Scientist: Which surface of the target does the binder cover? The target is the ATP synthase epsilon chain from Akkermansia.

Target sequence: MSMEFKVITPDEVAVAATVEYVYLPGSLGEMGVLEHHTALITSLEPGELRYKPMDGPEESMVVGTGFVQVNDDHVLMVTDLALNSSQIDEGSVERAIQEAQEVLKTRSEMSREEQARFEANLTKQIMMLNFKRKHKSPGR

Starting binder, a 63-residue minibinder: SPEVERKVREFVDSWKAYLRKEMPDVKSIVIEVDDVVDKGDSIDIRLTVTLDGVPAVMDFRLQ

A model of the two together, with the target as the first chain:
């Protein structure tokens, strides 16, 4: 049986497919979504999204914070980040991590809101790096 | 700056309209602007988006 799966950001529809299953990073950990769900909305934590198109192999993306709405045979994910492995440059992410770590060394000069923003960005960058390394193509 | 404020408001209004269209079963959509950082060639914003009482903090970069 299948579900309609869509992932949106303000810039684009990142995924629109009929899928067999979705595994997503929910607030309590990875959760699987199969058909015949009671309507629900829950929060999405930064992490790995996995989904299986009906006529293709399982695909993976890194996603940020947001929401998942599940109704019957429809799953809509709304997120601030949705990237596959090919969209992530390892070197750029490594530099972003180093820069964020340097800024956070002077956190006593930062507002709590600034500190929270840099920490959230650092967490996302580390997740992106781990995801890229896990899904790295052999021999480029 | 008035230009930055305009861009942020337009983005928030557009995003809210898009969410409303895509999620017709959600009864309440509240978007609060938590932080705006003008970097000259881009604007970083932090929003708290609340859908039917469920909050998420989302970060975006505007050109």
């Amino acid at each position: 049986m299948s579900m309609e799966f869509k992932v949106i950001t303000p810039d684009e529809v990142a995924v629109a497919a009929t899928v067999e299953y979705v595994y997503l990073p929910g607030s309590l950990g990875e959760m699987g979504v199969l058909e015949h769900h009671t309507a629900l909305i829950t929060s999405l934590e930064p992490g790995e999204l996995r989904y299986k198109p009906m006529d293709g192999p399982e695909e993976s993306m890194v996603v940020g914070t947001g929401f998942v709405q599940v109704n019957d045979d429809h799953v809509l994910m709304v997120t601030d980040l949705a990237l596959n492995s090919s969209q992530i440059d390892e070197g750029s992410v490594e530099r972003a991590i180093q820069e964020a770590q340097e800024v956070l060394k002077t956190r006593s000069e930062m507002s709590r809101e600034e500190q929270a923003r840099f920490e959230a960005n650092l967490t996302k960058q580390i997740m992106m790096l781990n995801f890229k390394r896990k899904h790295k193509s052999p021999g480029r | 700056s008035p230009e930055v404020e305009r861009k942020v408001r337009e983005f928030v209004d557009s995003w809210k309209a898009y969410l409303r269209k895509e999620m017709p079963d959600v009864k309440s959509i509240v978007i609060e602007v938590d932080d705006v950082v003008d970097k000259g060639d881009s604007i970083d914003i932090r929003l708290t988006v609340t859908l039917d009482g469920v909050p998420a903090v989302m970060d975006f970069r505007l050109q």

Colleague: Mostly a hydrophobic face of the target's strands, including Ile8, Ile41, Phe67, Leu76 and Val78, with Pro10 alongside and Arg117 on a nearby helix. The binder covers it with its first helix and its sheet. All structures and changes in binding here are computed, not measured.

Scientist: Each variant mutates the template, the best binder so far. What about Trp15→Tyr + Met23→Phe? Trp15 rests on target Thr9, Pro10 and Val78, and Met23 on target Gln69 and Leu76.

Colleague: The pair is predicted to destabilize the complex greatly. Phe23 adds target Ile41 and Val78, but Tyr15 only grazes Val78, and binder Glu22 loses its salt bridge to target Lys6. The helix may sit less snugly.

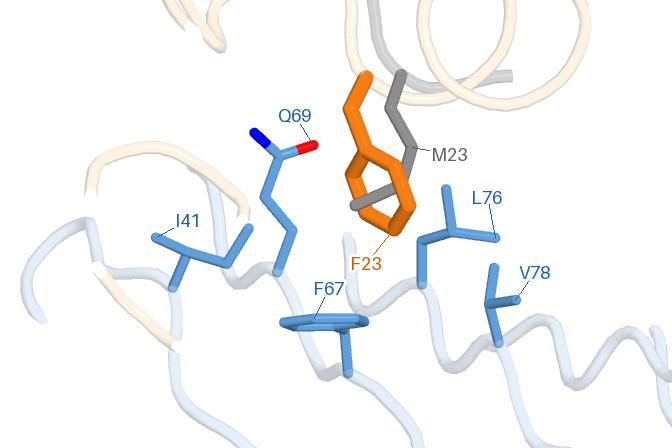
Met23→Phe near target Ile41, Gln69 and Leu76, with the old side chain gray, the new one orange and target residues blue. Only one of the repeated predictions is pictured each time, with dashes for its possible hydrogen bonds; only those that persist from model to model count as bonds in the text.

Scientist: And Trp15→Val + Asp59→Asn? Asp59 makes a backbone hydrogen bond to target Asp80, close to its like charge.

Colleague: Predicted affinity decreases sharply. Asn59 keeps that bond, but Val15 makes no lasting contact, probably being too short to replace the ring.

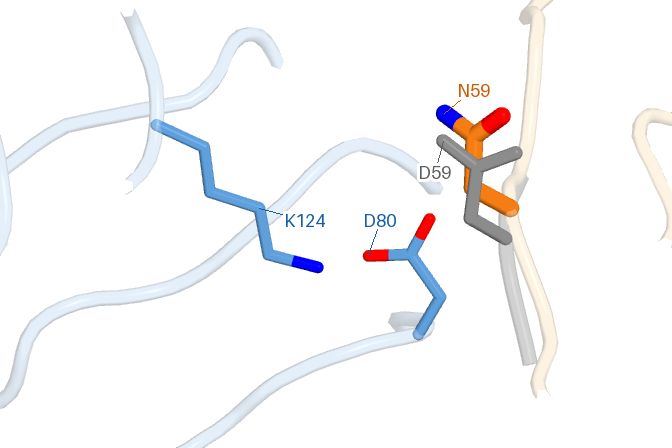
Asp59→Asn with target Asp80 and Lys124.

Scientist: What about Tyr18→Leu + Val54→Ile? Tyr18 touches target Ile8, and Val54 target Ser43 and Phe67.

Colleague: The modelled interface improves, and this becomes the template. Leu18 keeps Ile8, while Ile54 spans target Ile41 and Phe67. Both may fit these nonpolar partners more closely.

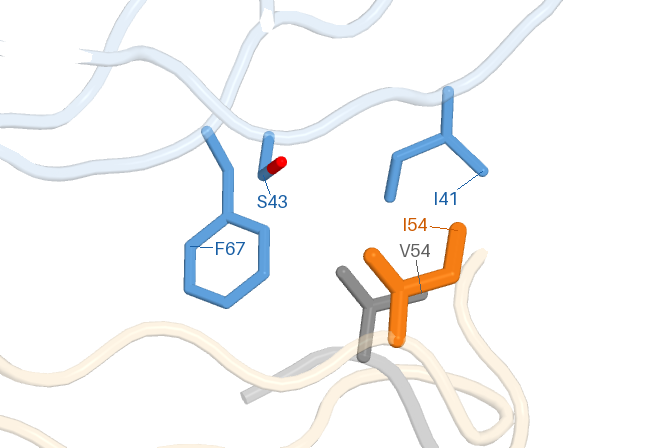
Val54→Ile with target Ile41, Ser43 and Phe67.

Scientist: Suppose we take Ile54→Val + Ala56→Arg. Both residues lie against target Phe67, and Ile54 also against Ile41.

Colleague: That is predicted to be deleterious. Arg56 gains a salt bridge to target Glu45 and a hydrogen bond to the Leu44 backbone. However, Val54 loses Ile41, and binder Val57 loses its backbone bond to target Thr65. The new polar contacts apparently cannot compensate.

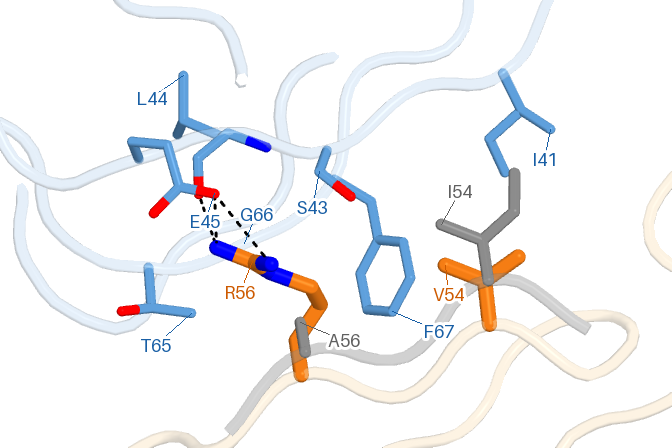
Ala56→Arg and Ile54→Val with target Ile41, Glu45 and Phe67.

Scientist: How does Trp15→Phe + Leu18→Tyr fare? Trp15 now covers target Pro10 and Val78, and Leu18 target Ile8.

Colleague: The modelled interface deteriorates. Both replacements keep the same partners, so the contacts offer no explanation.

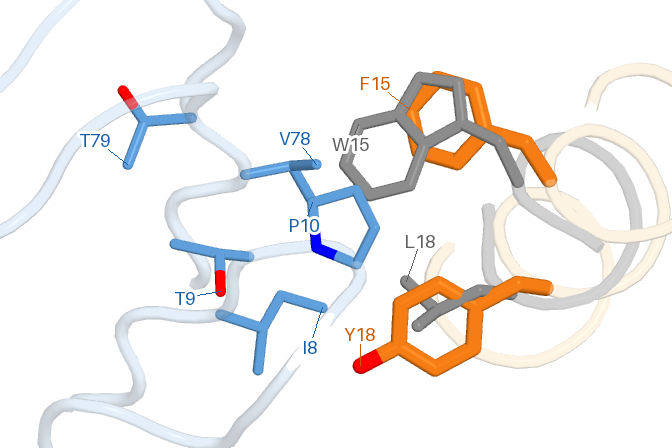
Trp15→Phe and Leu18→Tyr with target Ile8, Pro10 and Val78.

Scientist: Consider Leu19→Lys + Val49→His. Leu19 meets target Val78, and Val49 target Phe67.

Colleague: Predicted affinity falls steeply. Those contacts persist, but the binder's third strand loses its backbone bonds to target Thr65 and Asp80. Polar groups on this hydrophobic face probably disturb the fit.

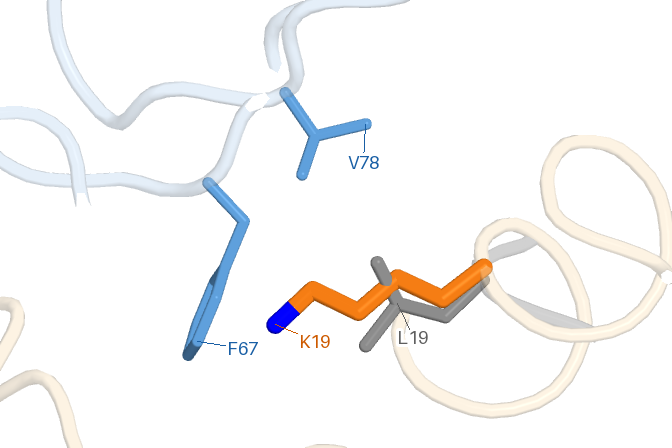
Leu19→Lys with target Phe67 and Val78.

Scientist: What of Asp25→His + Ile45→Tyr? Asp25 just brushes target Gln69 and Asn71, and Ile45 target Arg117.

Colleague: They are predicted to be strongly deleterious. His25 only skims Gln69, and Tyr45 has no stable partner. Such small contact changes hardly explain it; the binder's own fold might suffer.

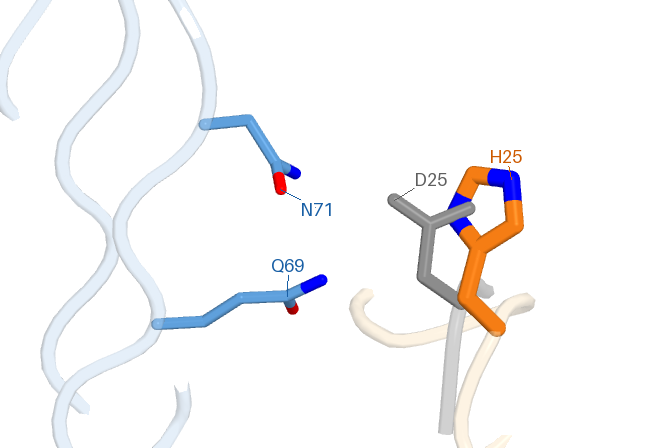
Asp25→His with target Gln69 and Asn71.

Scientist: And Glu22→Leu + Met23→Gln? Glu22 pairs with target Lys6 and touches Ile8, while Met23 nestles among target Phe67, Gln69, Leu76 and Val78.

Colleague: The modelled interface deteriorates badly. Leu22 shifts to target Leu76, and Gln23 holds no consistent contact. An amide likely suits that greasy patch poorly, though either mutation could contribute.

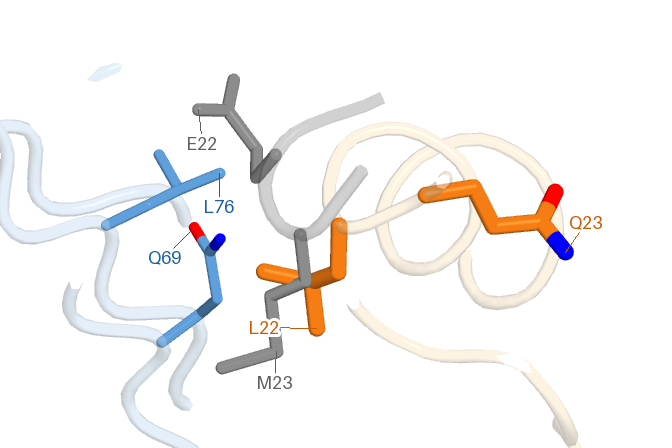
Glu22→Leu and Met23→Gln with target Gln69 and Leu76, the old binder overlaid on the new pose.

Scientist: What about Leu19→Lys + Asp44→Asn? Leu19 sits on target Val78, and Asp44 is at the fringe of target Arg117.

Colleague: A large decrease in affinity is predicted. Neither new residue keeps a contact, and binder Val57 again loses its bond to target Thr65. Both variants with Lys19 fare poorly, suggesting that Val78 prefers an uncharged neighbor.

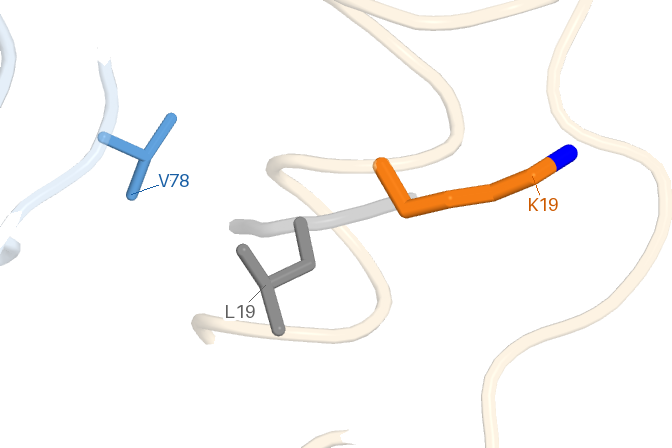
Leu19→Lys with target Val78.

Scientist: Take Glu22→Ala + Phe60→Tyr. Glu22 engages target Lys6 and Ile8, and Phe60 target Pro10 and Asp80.

Colleague: This is predicted to destabilize the complex substantially. Tyr60 gains a hydrogen bond to target Asp11, but Ala22 loses the salt bridge and scarcely reaches Ile8. Alanine may leave that edge uncovered.

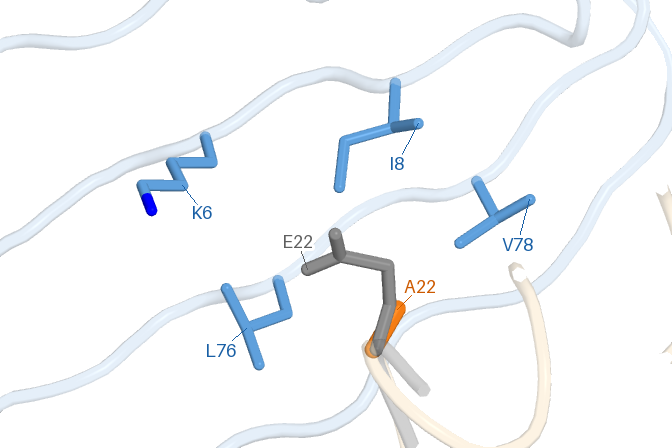
Glu22→Ala with target Lys6, Ile8, Leu76 and Val78.

Scientist: How about Lys7→Ala + Trp15→Phe? Lys7 has no regular target contact, and Trp15 lies over target Pro10 and Val78.

Colleague: Predicted affinity increases, making this the new template. Phe15 keeps both partners, and Ala7 stays clear of the target. Alanine may favor the helix, but the credit cannot be divided. Since Phe15 works here, Tyr18 looks the likelier cause of the earlier loss with that pair.

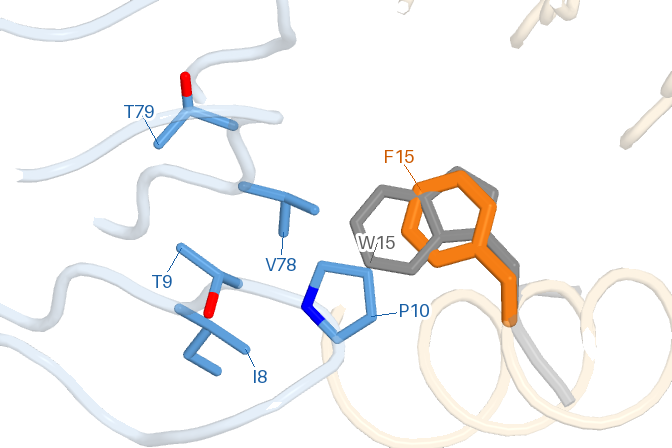
Trp15→Phe with target Pro10 and Val78.

Scientist: And Val37→Glu + Arg46→Glu? Both original residues lean on target Arg117.

Colleague: They are predicted to be neutral, so the template stays. Glu46 forms a salt bridge with Arg117, while Glu37 loses contact. The gain and loss may cancel.

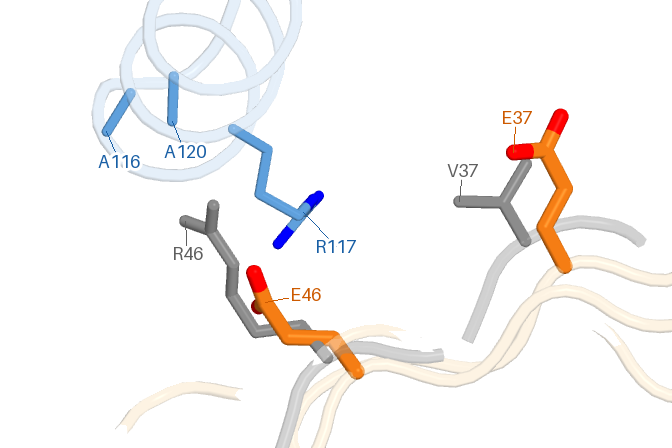
Arg46→Glu and Val37→Glu with target Ala116, Arg117 and Ala120.

Scientist: What happens with Glu22→Tyr + Leu51→Ile? Glu22 has target Lys6 and Ile8, and Leu51 target Ile41 and Phe67.

Colleague: Predicted affinity is essentially unchanged, and the template stands. Ile51 keeps both partners, while Tyr22 covers target Ile8 and Leu76. The salt bridge seems replaceable, perhaps when Ile8 stays covered.

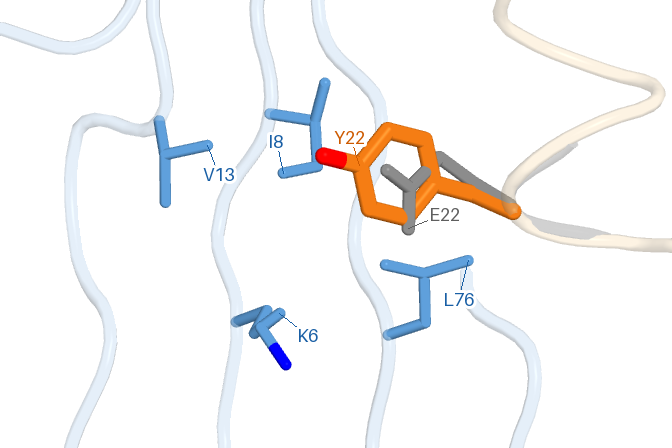
Glu22→Tyr with target Lys6, Ile8 and Leu76.

Scientist: What about Lys21→Glu + Asp34→Ala, where neither residue steadily touches the target?

Colleague: The modelled interface is about as good as the template's, which is retained. The replacements make no contacts either, which probably explains the tolerance.

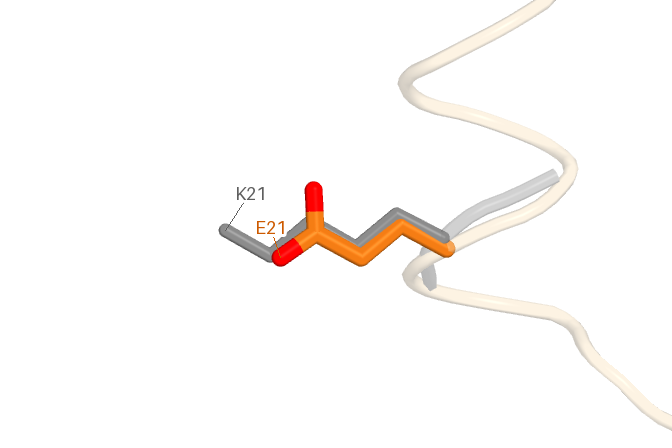
Lys21→Glu, with no target residue near enough to draw.

Scientist: Consider Ala56→Ser + Phe60→Tyr. Ala56 touches target Phe67, and Phe60 target Pro10 and Asp80.

Colleague: The combination is predicted to destabilize the complex. Ser56 hydrogen-bonds to the backbone of target Gly66, and Tyr60 to target Asp11. Yet binder Met58 slips off target Thr65, Gly66 and Thr79, so the new bonds may come at the expense of packing.

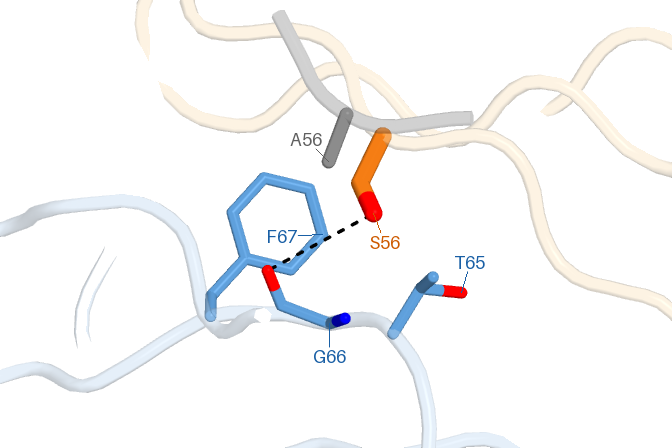
Ala56→Ser with target Thr65, Gly66 and Phe67.

Scientist: And Asp35→Glu + Ala56→Asn? Asp35 forms a salt bridge with target Arg117, and Ala56 adjoins target Phe67.

Colleague: Predicted affinity decreases markedly. Glu35 keeps the bridge, and Asn56 keeps Phe67 while bonding to the backbone of target Gly66. The contacts leave this unexplained, although every variant that enlarges position 56 so far fares worse.

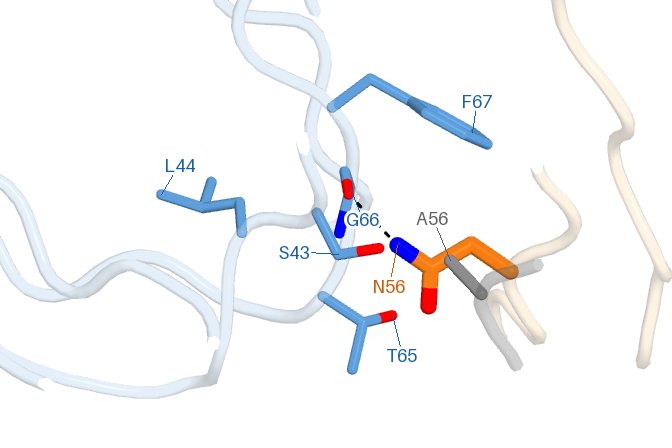
Ala56→Asn with target Thr65, Gly66 and Phe67.

Scientist: What of Ile54→Asp + Ala56→Met? Both old residues contact target Phe67, and Ile54 also Ile41.

Colleague: They are predicted to be severely deleterious. No reliable binding arrangement emerges, so new contacts cannot be described. A charge against hydrophobic residues and crowding at 56 are both plausible causes.

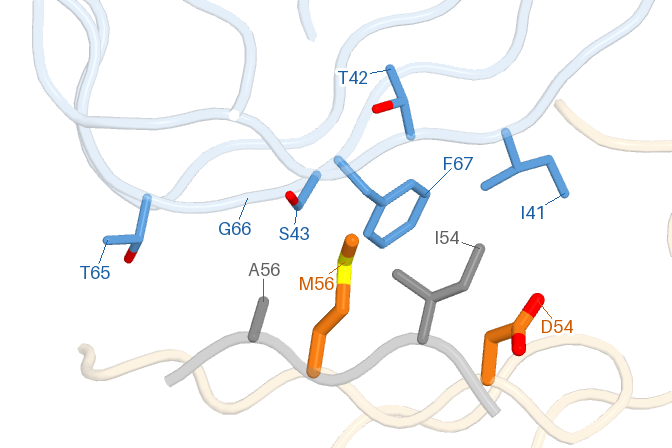
Ala56→Met and Ile54→Asp with target Ile41, Ser43 and Phe67.

Scientist: How does Leu18→Tyr + Met58→Ala fare? Leu18 touches target Ile8, and Met58 stretches across target Thr65, Gly66, Thr79 and Asp80.

Colleague: The modelled interface deteriorates drastically, and the binder's placement is uncertain. Removing methionine probably leaves a gap, though Tyr18 may share the blame.

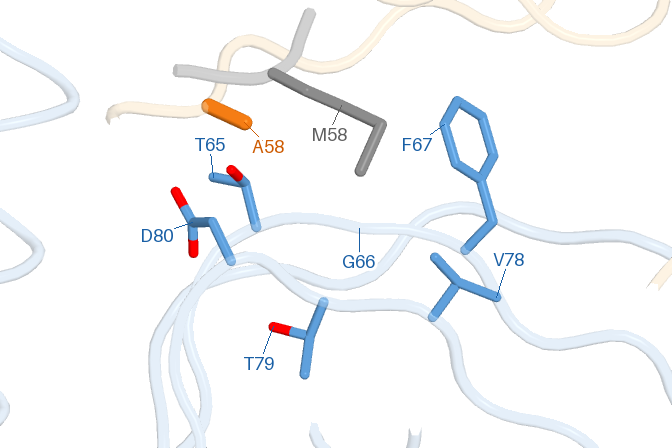
Met58→Ala with target Thr65, Gly66, Thr79 and Asp80.

Scientist: Which design is best overall?

Colleague: The one carrying Lys7→Ala + Trp15→Phe + Tyr18→Leu + Val54→Ile. Its interface is confidently modelled, and its predicted affinity exceeds that of the starting binder.

Final sequence: SPEVERAVREFVDSFKALLRKEMPDVKSIVIEVDDVVDKGDSIDIRLTVTLDGIPAVMDFRLQ

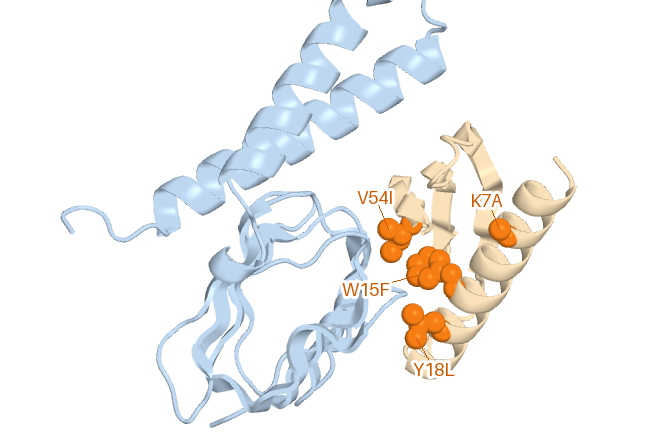
The whole final complex, with the target pale blue, the binder pale orange and the changed side chains as orange spheres.

Scientist: So what does this target want from a binder?

Colleague: The predictions favor close hydrophobic packing, though paired mutations make single-position preferences tentative. On the binder's helix, that means Phe11 and an aromatic Phe15 over target Pro10, with leucines at 18 and 19 against target Ile8 and Val78. Just beyond, flexible Met23 fills the patch by target Leu76. Position 22 takes glutamate or tyrosine.

On the binder's sheet, they favor aliphatic residues at 49, 51 and 54 around target Phe67, a small Ala56, a long Met58 and a nonpolar Phe60. Binder residues 57 and 59 supply backbone bonds to target Thr65 and Asp80, and Asp35 pairs with target Arg117.

They disfavor polar or charged side chains at binder positions 19, 23, 49 and 54, alanine at 22 or 58, valine at 15, enlarging 56, and trading packing for extra hydrogen bonds.